Fitting a nanobody to glucose 1-dehydrogenase 1

A surface that mixes hydrocarbon with charge poses a double problem: a binder must cover the oily side chains without depriving polar groups of water and offering nothing in return. This site on bacterial glucose 1-dehydrogenase 1 was such a surface, formed by a helix and nearby strands and loops. Structures and binding outcomes here were all computed, never measured.

Target sequence: MKRLEGKTAIVTGAAQGLGEAIAIRLAKEGCAGVTLADLQTEKAQAVAQGIEAESPWCKTLVVKCDVTSEADVIEMVQRHLQAFGKLDIMVANAGILIAHDITEFPADQWKRW

Starting nanobody, numbered sequentially along the chain: QVQLVESGGGSVQAGGSLRLSCAASGSIFSIFYMGWYRQAPGKQRELVAAILLGVSTHYADFVKGRFTISRDNAKNTVYLQMNSLKPEDTAVYYCKAVTLSGRGGRGVADYWGQGTQVTVSS

This is the structural model for those sequences.
């Protein structure tokens, strides 16, 4: 059984680095939807394609987002909700900001991310 | 339902400092934006500073390094440290939060505090 089965997530900075790694891991753990938010949308699209190939249960959405822009951040969340109907997990700057209904995931296991 | 309570306003001489606090309560676990706005008499409300996604900061151009926004996650409180205050900073300061709304984070809603007065005299 996958730990995040059916959950949906937004990851910012997802085009490369730690954000890319987190997005890949969330999909492997069973997320049904992952939004990859970044200014570098071509790189984020490549990550999304890799996720869908490796984790075919996971649908992806790429959103161009400047994380210092109120309008971009609100639009990012709204587009995610339009695509997936809910938001369970938000990861910003490699930190978990929102985590709905994953309390059975012990806090020490989040450190291995 | 999110409730926001501002505090820390008051009167100060030009060049002085104040620290505003905005304490959030209620359904706070899904807040992804908190910001400070101000409204002077006869003017429209304007953005001063914001924390986006818990970590990214934005400042209006008129701040010019005088104010610092910060967040205490343990207390669900956002602060505005205002230094080098000028008479033109006189305004009511409001806190805004934007959050997921509904069960399971199915929508978006924004909330405002009641405001706190800042008065800077020459």
């Amino acid at each position: 059984m996958k730990r995040l089965e059916g959950k949906t997530a937004i990851v910012t900075g997802a085009a490369q680095g730690l954000g890319e790694a987190i997005a890949i891991r969330l999909a492997k753990e069973g997320c049904a939807g992952v939004t990859l938010a970044d200014l570098q949308t071509e790189k984020a699209q490549a990550v999304a394609q890799g996720i869908e190939a490796e984790s075919p249960w996971c649908k992806t959405l790429v959103v161009k987002c400047d994380v210092t822009s109120e309008a971009d951040v609100i639009e990012m969340v709204q587009r995610h909700l339009q695509a997936f109907g809910k938001l369970d997990i938000m990861v910003a700057n490699a930190g978990i900001l929102i985590a709905h209904d994953i309390t059975e995931f012990p806090a020490d296991q989040w450190k291995r991310w | 339902q999110v409730q926001l309570v501002e505090s820390g306003g008051g009167s100060v001489q030009a060049g002085g400092s104040l620290r505003l606090s905005c304490a959030a309560s209620g359904s706070i676990f899904s807040i992804f934006y908190m910001g400070w706005y101000r409204q002077a008499p006869g003017k429209q409300r304007e953005l001063v500073a914001a924390i986006l996604l818990g970590v990214s900061t934005h400042y209006a151009d008129f701040v010019k390094g005088r104010f610092t926004i910060s967040r205490d996650n343990a207390k669900n409180t956002v602060y505005l440290q205002m230094n080098s205050l000028k008479p033109e900073d006189t305004a009511v300061y409001y806190c805004k939060a934007v959050t997921l709304s509904g069960r399971g984070g199915r929508g978006v809603a924004d909330y405002w505090g009641q405001g706190t007065q800042v008065t800077v005299s020459s």

Each trial edited the running best, initially this nanobody, and was compared with it.

Trial 1 made R106L+G107D in CDR3. Both original residues grazed target L81, and R106 also brushed target G85 and K86. The predicted binding outlook was negative, and the edits were dropped. D107 packed against and hydrogen-bonded to target Q78, but L106 no longer reached target K86, and binder L100 lost target I98. The new hydrogen bond apparently did not offset the other changes.

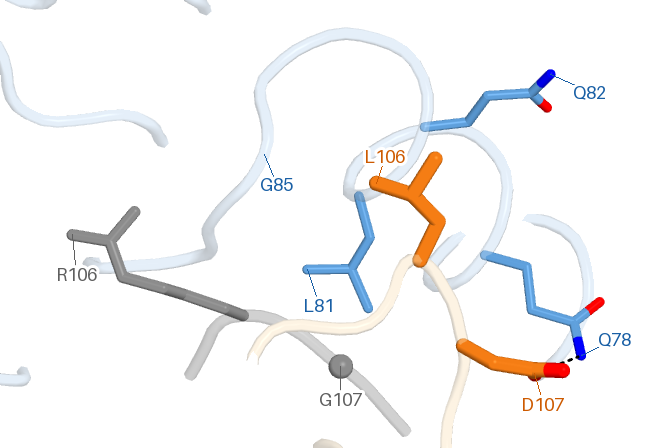
R106L+G107D near target Q78, L81 and G85, with the old binder laid onto the new pose; old side chains are gray, new ones orange and target residues blue. Throughout, dashed lines are the polar contacts of just the one model drawn; the text follows the consensus of the predictions, so the two can differ.

Trial 2 made L53A+G104S. In CDR2, L53 lay against target V67, V73, M76, M90 and A92, while G104 in CDR3 skimmed target K86, L87 and H100. The pair was predicted to be a setback. The nanobody took a different pose, with A53 packing only on target V73 and S104 near target G13, D38, L39 and V67. Alanine probably left the hydrophobic patch underfilled, though serine may also have contributed.

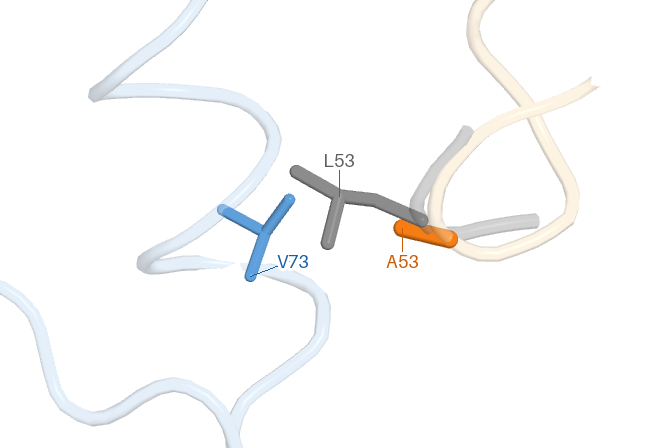
L53A beside target V73, with the old binder laid onto the new pose.

Trial 3 combined G104A+R106L, at positions that lightly touched the target around K86. In the model, this appeared to impair binding severely. No reliable pose emerged. Such faint contacts did not explain the loss, although replacing glycine can restrict a loop's backbone.

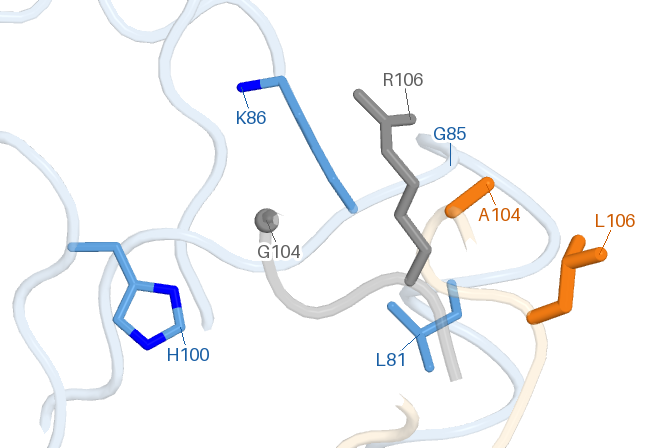
G104A+R106L laid onto the earlier pose, near target L81, G85, K86 and H100.

Trial 4 made Y33H+G104E. Y33 in CDR1 rested on target E70, and G104 still skimmed the target. The variant's predicted grip was looser than before. H33 kept the packing and hydrogen-bonded to target E70, whereas E104 found no stable partner. Every replacement of G104 had accompanied a loss, suggesting a need for flexibility, but none was tested alone.

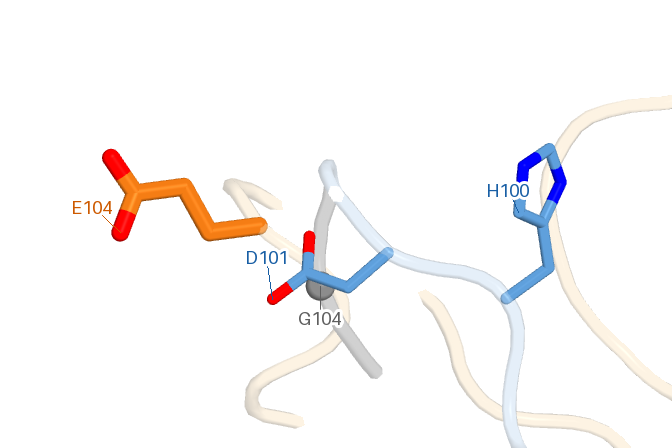
G104E near target H100 and D101.

Trial 5 made L53R+K96A, replacing the leucine on the hydrophobic patch and the CDR3 lysine that formed a salt bridge with target E70. Predicted binding was greatly impaired, and the model could not place the nanobody with confidence. Putting a charge among nonpolar side chains and removing an ion pair were both plausible causes.

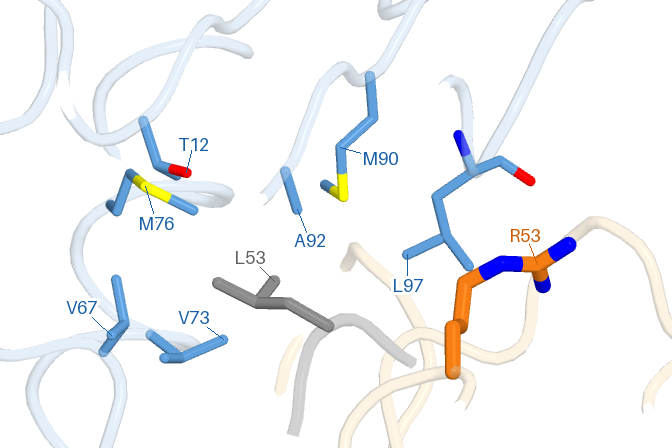
L53R laid onto the earlier pose, among target V67, V73, M76, M90 and A92.

Trial 6 made S56K+H58K in CDR2, where S56 packed against target V67 and H58 grazed target T68. The predicted outlook was positive, and this became the running best. The lysines kept those same partners, so the contacts offered no clear explanation. Added positive charge may have suited the neighborhood of acidic target E70.

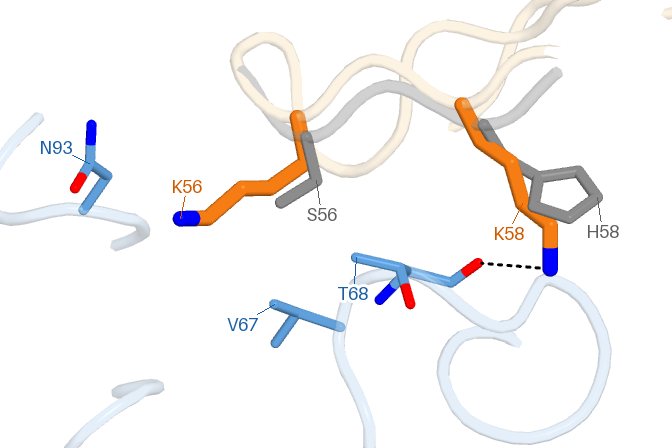
S56K+H58K beside target V67, T68 and N93.

Trial 7 made F29S+R103P, in CDR1 and CDR3 respectively. Neither original residue held a steady contact with the target. The pair was predicted to be an improvement and was carried forward. S29 brushed target I98 and H100, while P103 remained without a lasting partner. Proline may have stiffened CDR3 helpfully, but the contacts left the gain largely unexplained.

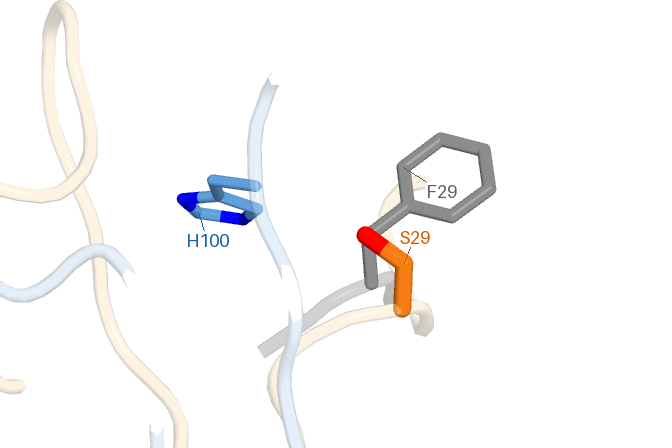
F29S near target H100.

Trial 8 made K56N+R106M. K56 rested on target V67, and R106 grazed target L81 and G85. The edits appeared to have little effect on computed binding and were not kept. N56 retained target V67 and hydrogen-bonded to target N93, while M106 made no steady contact. Either the effects cancelled or neither positive charge mattered much.

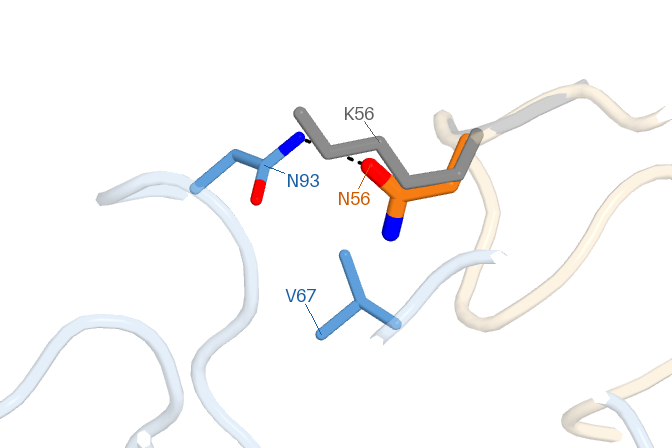
K56N beside target V67 and N93.

Trial 9 made L52A+L100I. L52 in CDR2 covered target T68, S69, E70 and V73, and L100 in CDR3 packed against target L87. The predicted grip was looser than that of the running best. A52 only skimmed target V67 and V73, although I100 added target V77 and binder R106 settled against target G85. Lost coverage at position 52 seemed the likelier cause.

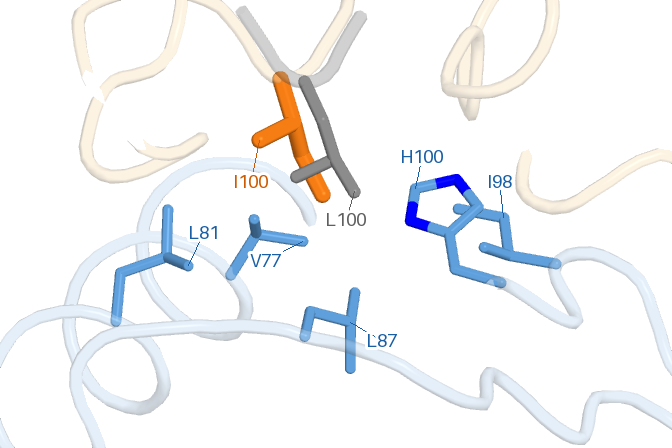
L100I among target V77, L81, L87, I98 and H100.

Trial 10 made F32S+L53V. F32 in CDR1 lay across target V73, I74, V77 and M90, adjoining the patch covered by binder L53. Binding was predicted to be severely impaired, and no dependable pose was found. Removing the aromatic ring while shortening the leucine probably stripped away too much of the nonpolar core.

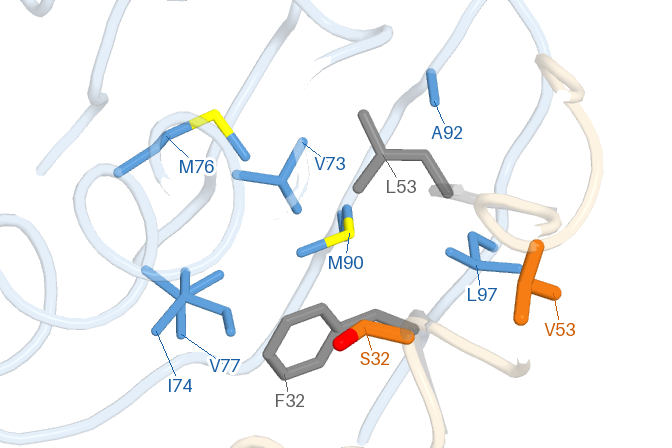
F32S+L53V laid onto the earlier pose, facing target V73, I74, M76, V77 and M90.

Trial 11 made K56F+G107N. K56 packed against target V67, and G107 grazed target L81. The predicted outlook was positive, making this the running best. F56 spanned target V67 and N93, and binder V55 gained target A92, although binder F32 lost target M90. N107 still only brushed target L81. The broad ring plausibly extended CDR2's packing, but its effect was not isolated.

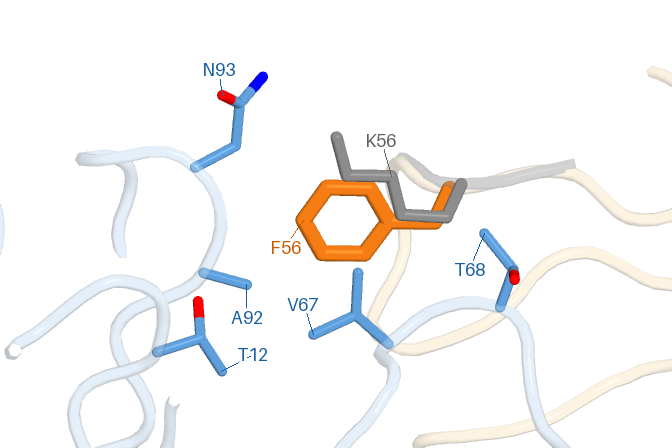
K56F near target V67, T68, A92 and N93.

Trial 12 made Y33N+K96N. Both original residues engaged target E70, Y33 now through a hydrogen bond as well as packing, and K96 through its salt bridge. The pair was predicted to be a major setback, leaving no trustworthy pose. Asparagine can donate hydrogen bonds, but it is short and neutral, and probably could not replace these partners of the carboxylate.

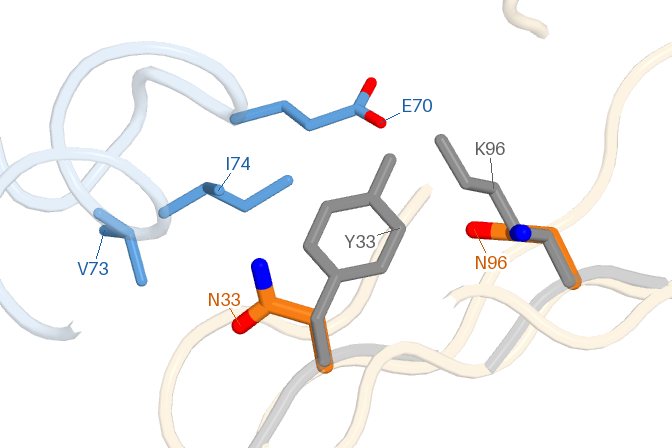
Y33N+K96N laid onto the earlier pose, near target E70, V73 and I74.

Trial 13 made K58L+R106L. K58 lightly touched target T68, and R106 brushed target L81 and G85. The edits appeared to impair modelled binding greatly, and the nanobody's placement became uncertain. These marginal contacts did not account for that. Exchanging charged side chains for exposed hydrocarbon may have been unfavorable, though methionine at 106 had been tolerated in trial 8.

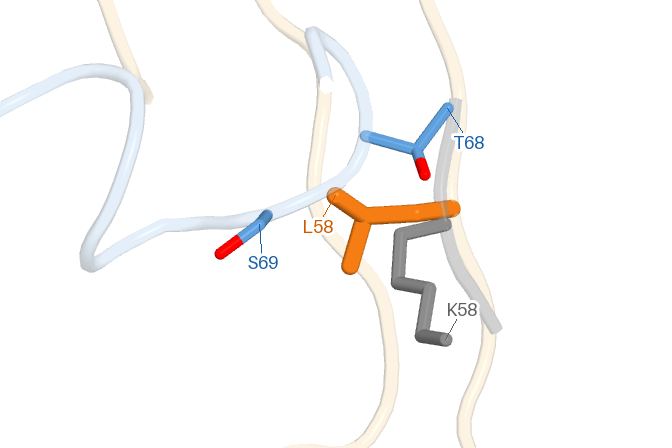
K58L laid onto the earlier pose, near target T68 and S69.

Trial 14 made F56Q+N107G, replacing the ring on target V67 and N93 and the asparagine near target L81. The predicted grip was looser than before. Q56 packed only on target V67, and G107 still grazed target L81. Binder F32 regained target M90, but binder V55 lost target A92 and binder V108 lost target Q78. This supported keeping F56 and N107 without separating their contributions.

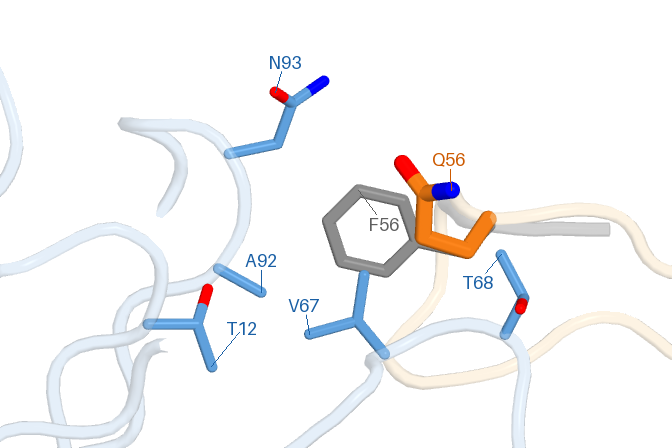
F56Q near target V67, T68, A92 and N93.

Trial 15 made V98R+R106L in CDR3. V98 packed against target I74, and R106 skimmed target L81 and G85. Predicted binding was greatly impaired. R98 formed a salt bridge with target E70, and the pose shifted, leaving L106 near target Q78. Binder L52, F56 and K58 gained contacts, but binder F32 lost target V77, and binder Y33 and Y37 lost their hydrogen bonds to target E70. Arginine may have displaced the glutamate's established partners.

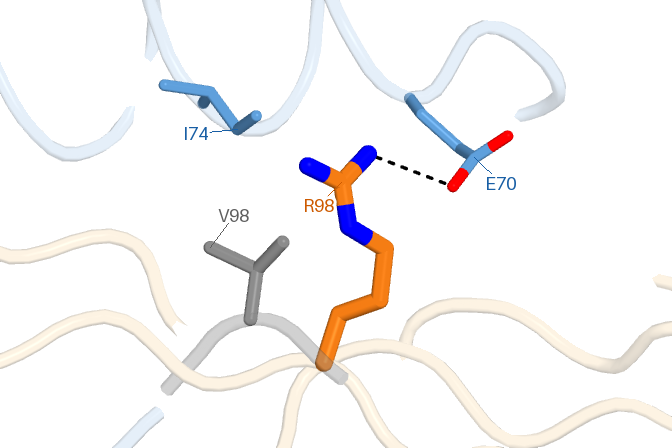
V98R beside target E70 and I74.

Trial 16 made L53T+K96N, at the leucine on the hydrophobic patch and the lysine paired with target E70. The predicted outlook was strongly negative, with no credible pose. Smaller, neutral polar side chains probably supplied neither the nonpolar bulk nor the charge that these sites favored.

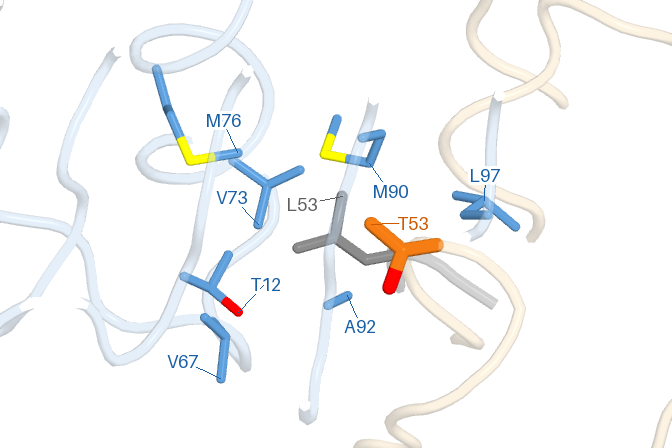
L53T laid onto the earlier pose, among target V67, V73, M76, M90 and A92.

The best design overall came from trial 11 and carried F29S+S56F+H58K+R103P+G107N. Its interface was modelled with confidence, and it was predicted to bind far better than the starting nanobody.

Final sequence: QVQLVESGGGSVQAGGSLRLSCAASGSISSIFYMGWYRQAPGKQRELVAAILLGVFTKYADFVKGRFTISRDNAKNTVYLQMNSLKPEDTAVYYCKAVTLSGPGGRNVADYWGQGTQVTVSS

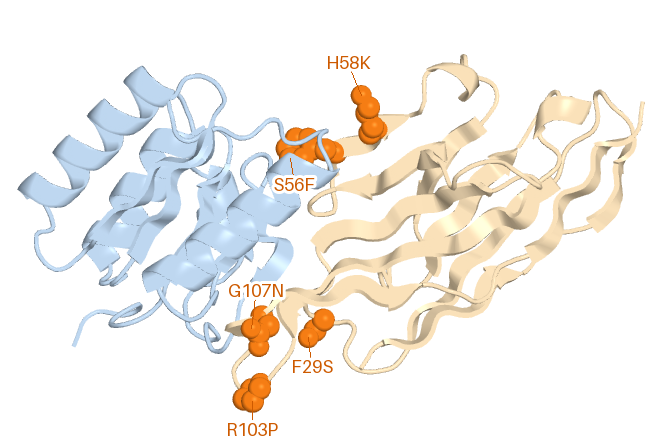
The final complex, with the target pale blue, the binder pale orange and side chains that differ from the start as orange spheres.

The predictions favored a nonpolar core beside a well-partnered glutamate. On the binder, that meant aromatic F32 over target V73, I74 and V77, a full-sized leucine at 53 among target V67, V73, M76, M90 and A92, and L52 alongside. Target E70 was best served by positively charged K96 and hydrogen bonds from Y33 and framework Y37. Around these, the favored binder had an aromatic ring at 56 against target V67 and N93, nonpolar side chains at 98 and 100 against target I74 and L87, and S30 hydrogen-bonded to target H100.

The predictions disfavored shrinking or charging the core, removing the binder's charge at 96, crowding target E70 with arginine at 98, replacing binder G104, and placing leucine at 106. Because all edits came in pairs, these preferences remained inferences. Across the trials, a new hydrogen bond or salt bridge did not by itself raise predicted affinity, and the favored designs kept the core and the glutamate's partners in place.